# Mutating a nanobody against a Spirosoma OmpA family protein

The target was an OmpA family protein from Spirosoma, possibly a single domain of it. Its site combined an arginine-rich helical surface with neighbouring loops.

Target sequence: MFTPISLYFPLNEANYINTGETKKFFKEASGYLRKHKNRKLLVTGYTDNAGPSDVNQRLSRERANSVKQKLRKSGIRTDQITVVAKGEKDPKYSNDTREGRKANRRVSVVVQ

Starting nanobody: EVQLVESGGGLVQAGGSLRLSCVASGITLSGNYVAWYRQPPGNERDWVATIAGSFIAYADSVKGRFTVSRDNAKNTLYLQMNSLEPEDTATYYCWDRDAEIWGQGTLVTVSS

This is the structural model for those sequences.
């Protein structure tokens, strides 16, 4: 459960890939957080380095907020969710390859 | 295989309006980060507007005058340009961030 999960963008209308791993993580995290009211989810949005930096900052916030809303609909309390927008900062993958740029277009969800 | 084709450019008087289209084939635009850029004669490409899912952003120079939209059924991106100024004269390109492709562009000339 404490292993971070990444939600990748862009995708069809859902804005991220909704996999079996994603569904399992959200179900388990929801159950865990109901039992542990002092624990929180950290939802961090990222982009690759293409396009204007201020747009990337805003896009990463919207992506993170979109994930936050889905977490709320799964029953996770708003006060247990923290959103951070990183834009193109702190890339996890290389921005020098197409595959790395695609992988940087993500939202990270971590139980804290 | 994968193409973006812009259309709708032309000659227009200052104060006028034009609607540009970008039709995609070989990819689905829905949910993708898709943007309009423009290249004024003798200058570099400048960002104009972005749409990514429900996220929309504009360059300061076009806010309130230009509107970006997407028709998912037609796999088409639009740019409605109102209150055109001579400074809007440029070749307009659409760009898909995921596919990392550009269209060939459509020329807009705004005469005073």
């Amino acid at each position: 459960m404490f292993t971070p999960i990444s939600l990748y963008f862009p995708l069809n209308e859902a804005n991220y890939i909704n996999t079996g791993e994603t569904k399992k993580f959200f179900k388990e995290a929801s159950g865990y957080l109901r039992k542990h009211k002092n624990r929180k989810l950290l939802v961090t949005g990222y982009t690759d380095n293409a396009g204007p930096s201020d747009v990337n900052q805003r896009l990463s916030r919207e992506r993170a907020n979109s994930v936050k809303q889905k977490l709320r609909k799964s029953g996770i309390r708003t006060d247990q969710i923290t959103v951070v927008a990183k834009g193109e900062k702190d890339p996890k993958y290389s921005n020098d390859t197409r595959e790395g740029r695609k992988a940087n277009r993500r939202v990270s969800v971590v139980v804290q | 295989e994968v193409q973006l084709v812009e259309s709708g450019g032309g000659l227009v008087q200052a104060g006028g309006s034009l609607r540009l289209s970008c039709v995609a084939s070989g990819i689905t635009l829905s949910g993708n980060y898709v943007a309009w850029y423009r290249q004024p004669p003798g200058n570099e490409r400048d960002w104009v507007a972005t749409i990514a899912g429900s996220f929309i952003a504009y360059a300061d120079s076009v806010k309130g005058r230009f509107t970006v939209s997407r028709d998912n059924a037609k796999n088409t991106l639009y740019l409605q340009m109102n209150s055109l100024e001579p400074e809007d004269t440029a070749t307009y390109y659409c760009w898909d961030r995921d596919a990392e492709i550009w269209g060939q562009g459509t020329l807009v000339t705004v005469s005073s």

Numbering runs sequentially along each chain. Every structure and outcome here was computed, and none was measured.

Initially, the binder's Y33, W47, F55 and A57 covered the target patch around V55 and L59. From CDR3, R97 reached target D48, while D98 and E100 paired with target R105 and R101.

## Step 1: F55L

The F55L variant was predicted to engage the target more strongly than the starting nanobody. Leucine kept this CDR2 position against target V55, R58, L59 and E62, suggesting that the patch needed no aromatic ring, although binder D98 lost its backbone hydrogen bond to target R98. This became the working design.

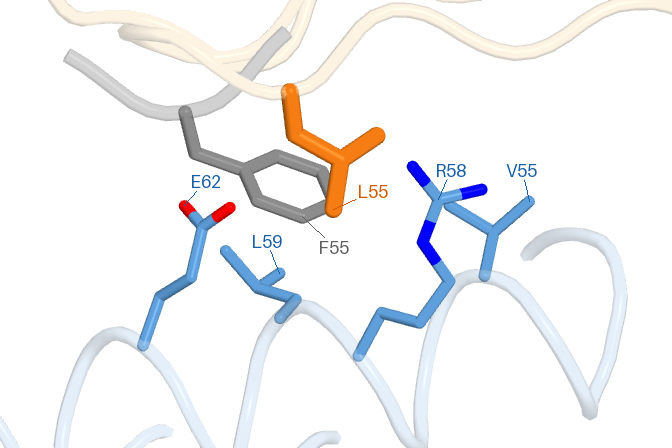
F55L, with the old side chain gray, the new one orange, and target V55, R58, L59 and E62 blue. These views use one predicted model apiece and draw its polar contacts as dashes; some don't hold up in repeat predictions, and the text doesn't count them.

## Step 2: Y33T+T50K

Set against the working design, Y33T+T50K had far inferior predicted binding and was dropped. Binder Y33 had rested on target V55, which T50 grazed. No reliable pose emerged; losing the ring or putting a charge beside valine may have been responsible.

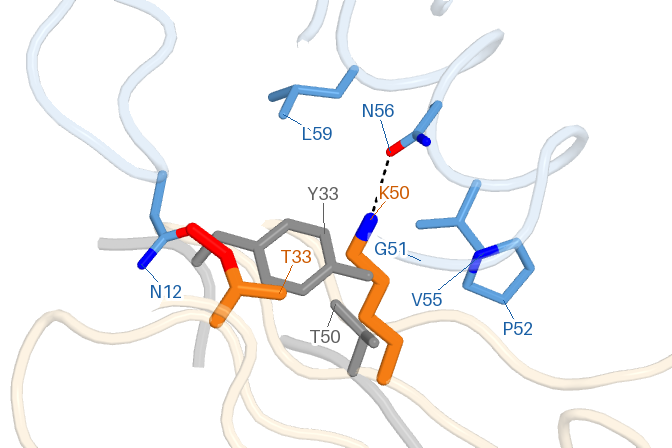
Y33T+T50K with target P52, V55, N56 and L59.

## Step 3: E100D

With E100D, modelled recognition deteriorated sharply, so glutamate stayed. It had packed against target R98 and formed salt bridges with R101 and R105. Aspartate kept only the R101 bridge, suggesting that reach mattered as well as charge.

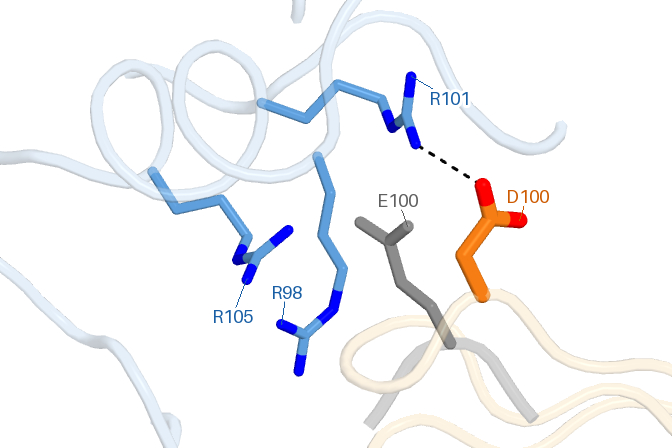
E100D with target R98, R101 and R105.

## Step 4: N32T+D96P+R97N

The N32T+D96P+R97N variant was predicted to bind far less strongly and was discarded. Binder R97 had bonded to target D48, A50 and N56, whereas N32 only brushed target N12 and D96 had no steady partner. Proline may have distorted CDR3, but the pose was uncertain and no single mutation could be blamed.

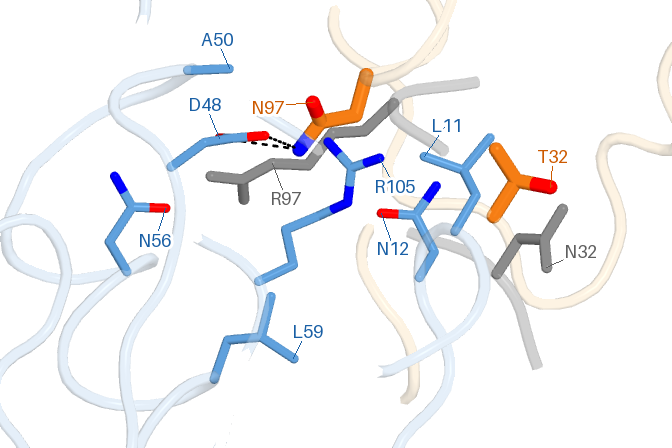
R97N and N32T with target N12, D48, A50 and N56.

## Step 5: T28S+R97S+D98E

Computed binding of T28S+R97S+D98E was far inferior, and the working design stood. Binder T28 had made no lasting contact, but R97 and D98 had formed salt bridges with target D48 and R105. Disturbing both could explain why no convincing pose was found.

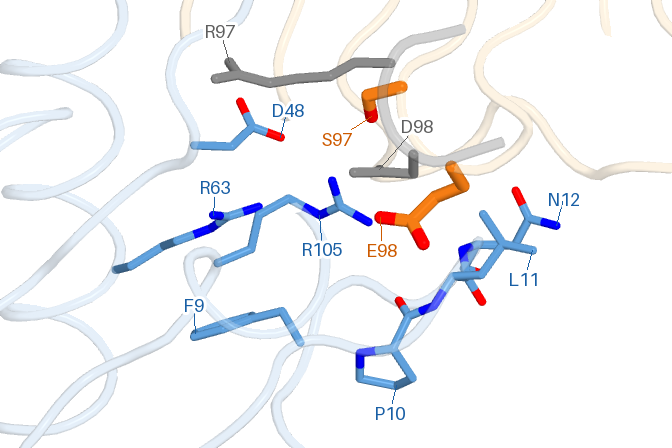
R97S and D98E, laid onto the earlier pose, with target L11, D48 and R105.

## Step 6: I56W+E100P

Predicted recognition fell steeply with I56W+E100P, which was set aside. Binder I56 had only skimmed target R58, while proline could not replace E100's two salt bridges. The variant could not be placed reliably, and either mutation may have contributed.

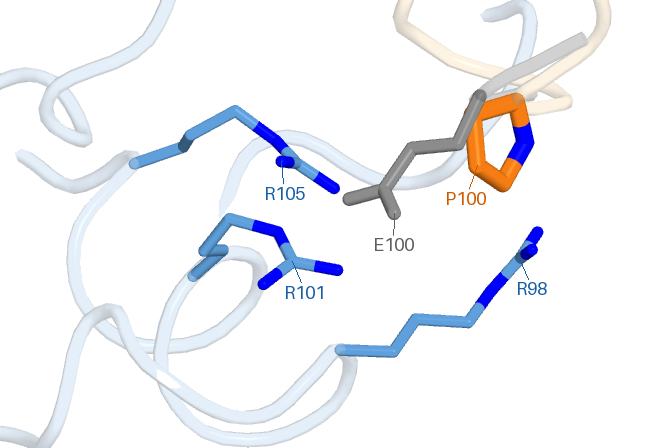
E100P, superposed on the earlier pose, with target R98, R101 and R105.

## Step 7: E100K

The E100K variant engaged the target far less strongly in the model and was rejected. No dependable pose remained, plausibly because a positive charge now replaced the partner of target R101 and R105.

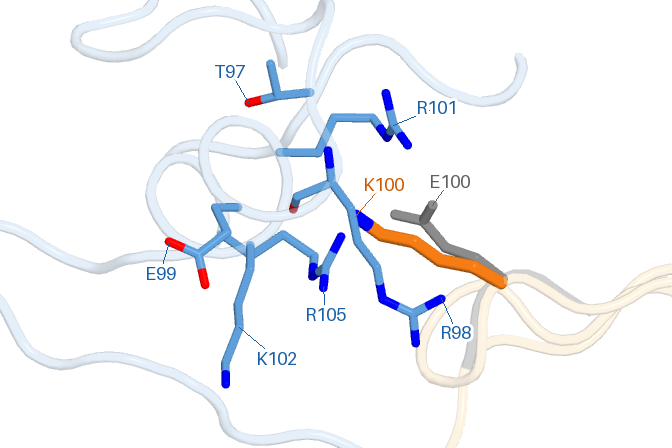
E100K, laid onto the earlier pose, with target R98, R101 and R105.

## Step 8: I56G

Against the working design, I56G was far inferior in predicted binding, so isoleucine stayed. Its marginal contact with target R58 hardly explained the loss of a defined pose; glycine may instead have loosened CDR2.

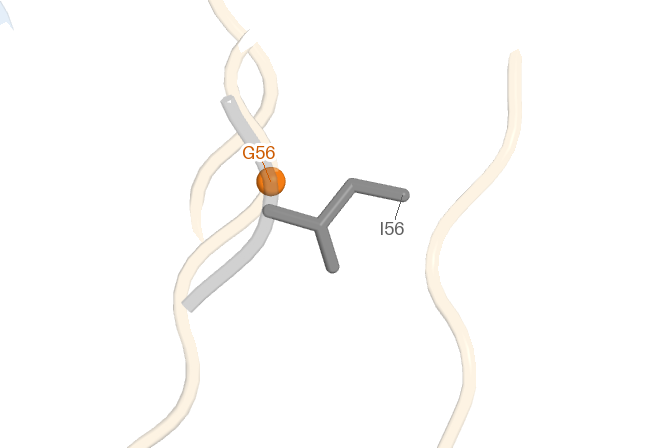
I56G, with no target residue near enough to draw.

## Step 9: W95L+A99D

Modelled recognition deteriorated greatly with W95L+A99D, and neither was kept. Binder W95 had lain against target A50, and A99's backbone had hydrogen-bonded to target R98. With no trustworthy pose, the cause stayed unclear.

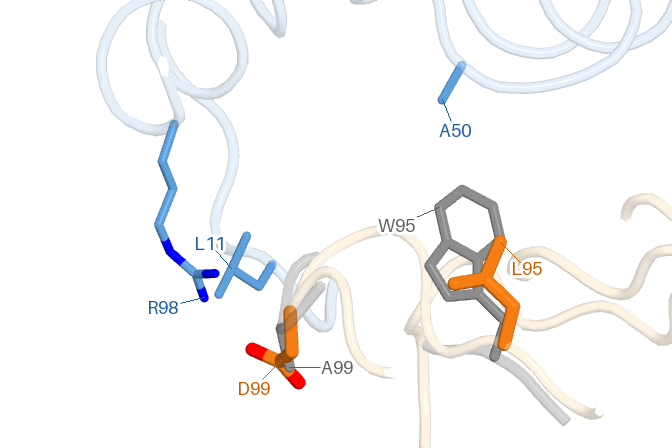
W95L+A99D with target L11, A50 and R98.

## Step 10: A99K

The A99K variant was predicted to bind about as strongly as the working design, which was retained. The backbone hydrogen bond to target R98 gave way to glancing contacts with target L11 and R98, so that bond appeared dispensable here.

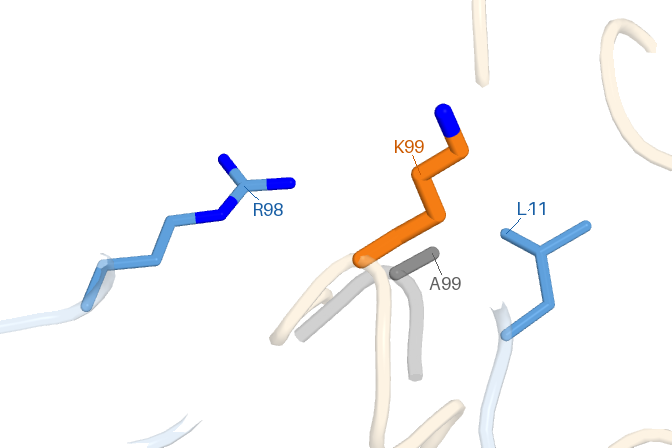
A99K with target L11 and R98.

## Step 11: N32H+R97N

N32H+R97N showed superior predicted binding and became the working design. In CDR1, H32 packed against target P10, replacing a faint contact with N12. Binder N97 reduced arginine's network to a hydrogen bond with target D48.

Elsewhere, binder A52, S54 and D98 gained contacts with target L59, E62 and P10, respectively, while binder Y33 left target V55 and W95 left target A50. The nanobody seemed to have reseated itself, though neither mutation could take sole credit.

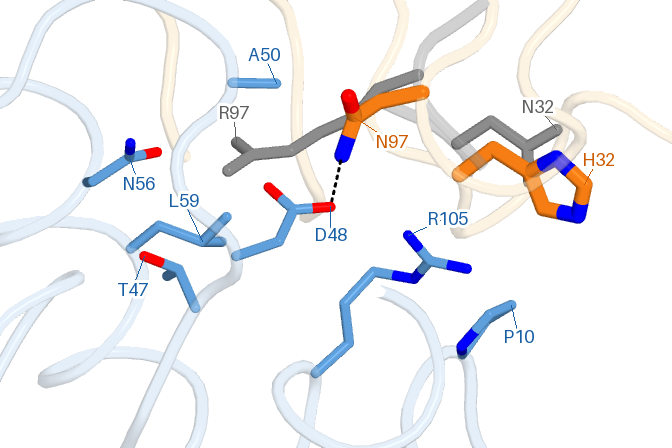
N32H+R97N with target P10, D48, A50 and N56.

## Step 12: Y33F+G53T+A99G

With Y33F+G53T+A99G, computed recognition worsened greatly, and the set was dropped. Binder Y33 had leaned on target L59, G53 had grazed target E62, and A99 had bonded to target R98. No clear pose emerged, perhaps because of the missing hydroxyl or altered loop flexibility.

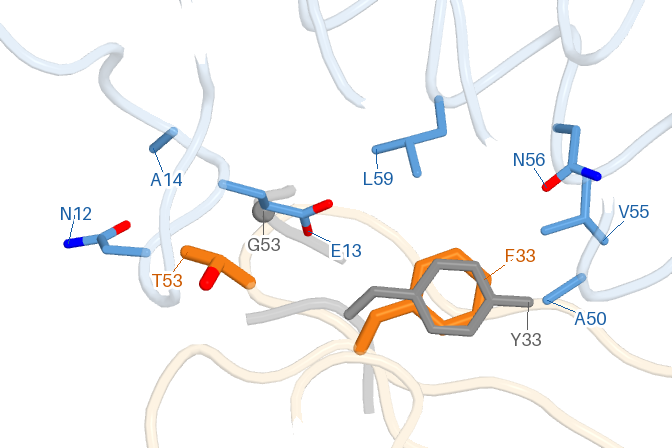
Y33F and G53T with target V55, N56 and L59.

## Step 13: S30G+V34L

The S30G+V34L variant was expected to engage the target about as strongly as the working design and was not adopted. Neither position made steady target contact before or after. Binder L55 gained packing against target E62, possibly offsetting contacts lost by binder A52 and S54.

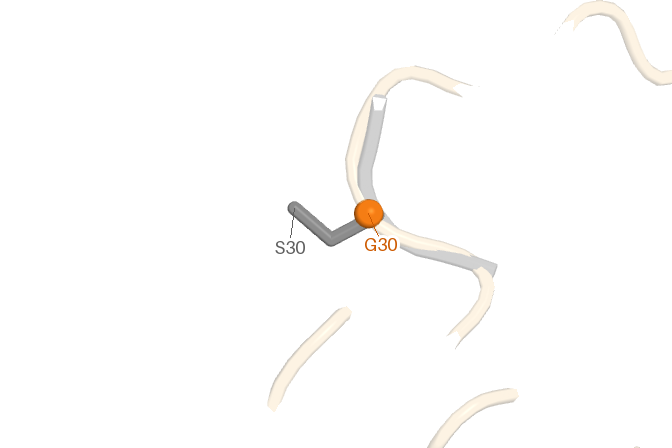
S30G, with no target residue close enough to show.

## Step 14: T50W+D98L+E100Q

Predicted binding of T50W+D98L+E100Q was far inferior, leaving the working design unchanged. Both acidic partners of target R105 disappeared, and a bulky ring replaced a threonine that had just reached target V55. Either change could explain the lack of a credible pose.

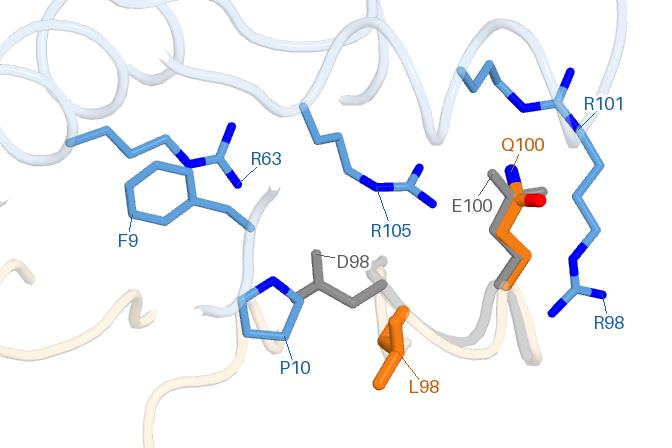
D98L and E100Q, overlaid on the earlier pose, with target P10, R101 and R105.

## Step 15: S54R+N97S+A99G

Modelled recognition declined sharply with S54R+N97S+A99G, which was discarded. The original residues had hydrogen-bonded to target E62, D48 and R98, respectively. The new pose was too uncertain to show which change mattered.

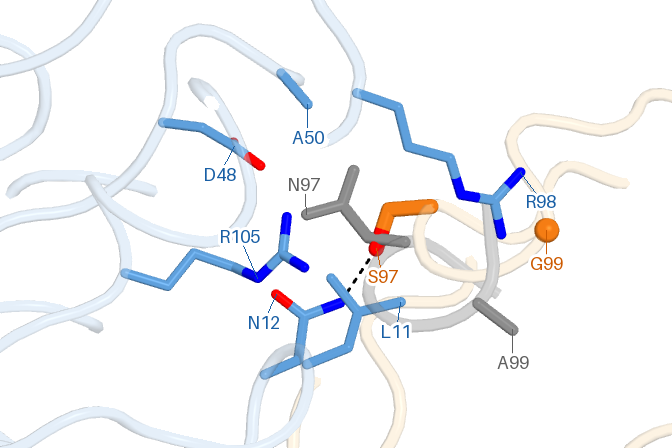
N97S and A99G with target D48, A50 and R98.

## Step 16: I56R+A99Y+E100N

The I56R+A99Y+E100N variant was predicted to bind far more weakly and was rejected. It had no reliable pose. Asparagine removed the charge facing target R101 and R105, and the new arginine may have been repelled by target R58.

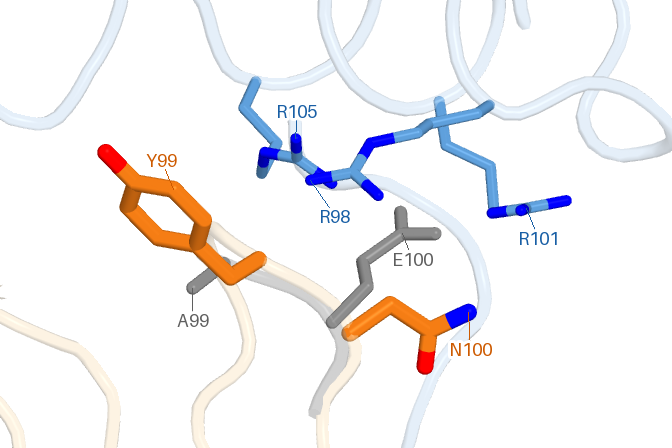
A99Y and E100N, laid onto the earlier pose, with target R98, R101 and R105.

## Step 17: L29I+V34L+A52V

Compared with the working design, L29I+V34L+A52V had superior computed binding and was carried forward. Only position 52 steadily touched the target, and valine may have fitted target L59 more snugly than alanine, though indirect CDR1 effects remained possible. Binder L55 gained packing against target E62 as binder S54 lost its hydrogen bonds there.

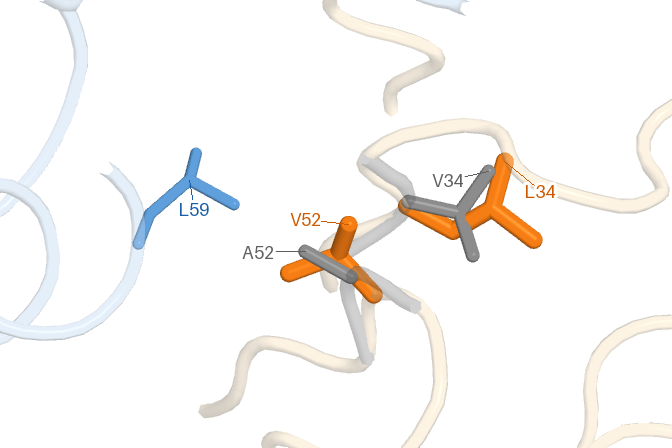
A52V and V34L with target L59.

## Step 18: D98H

With D98H, predicted recognition deteriorated severely, so aspartate stayed. Histidine settled against target N12, giving up the R105 salt bridge and P10 packing, and binder H32 also left target P10. The acid had probably anchored this edge of the interface.

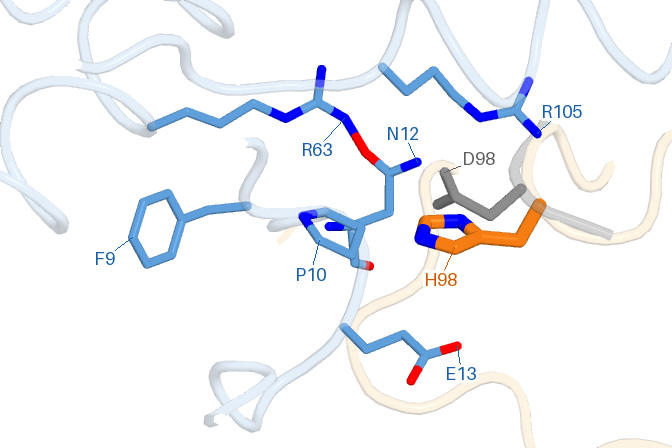
D98H with target P10, N12 and R105.

## The final design

The best design came from step 17 and carried L29I+N32H+V34L+A52V+F55L+R97N. Its predicted binding was far better than the starting nanobody's, with moderate confidence in the modelled interface.

Final sequence: EVQLVESGGGLVQAGGSLRLSCVASGITISGHYLAWYRQPPGNERDWVATIVGSLIAYADSVKGRFTVSRDNAKNTLYLQMNSLEPEDTATYYCWDNDAEIWGQGTLVTVSS

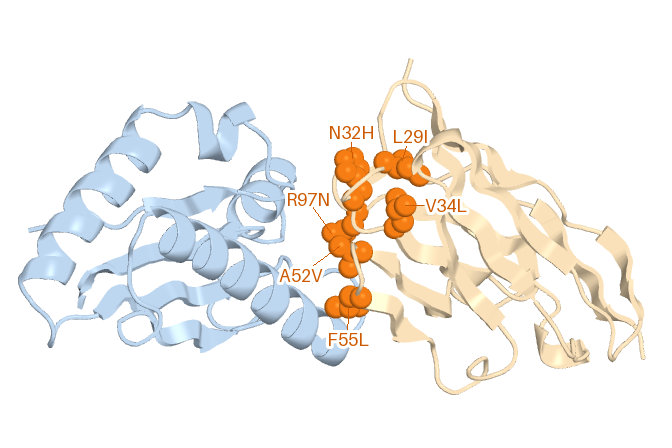
The final complex, with the target pale blue, the binder pale orange and mutated side chains as orange spheres.

## What this target wanted from a binder

The predictions favored two acids in CDR3: D98 facing target R105, and E100 reaching both target R101 and R105. Single mutations supported these most directly, since histidine at 98 and aspartate or lysine at 100 were all very costly.

Around target V55 and L59, they favored largely nonpolar packing from binder Y33, W47, T50, V52 and L55, with leucine preferred to phenylalanine at binder position 55. Binder H32 against target P10 and a neutral, hydrogen-bonding N97 at target D48 were favored as a pair.

Binder position 99 tolerated lysine, but sparse contact did not guarantee freedom to mutate, as I56G showed. The predictions argued against glycine at binder position 56, against disturbing either acid and, less certainly because other mutations came with them, against large side chains at binder position 50.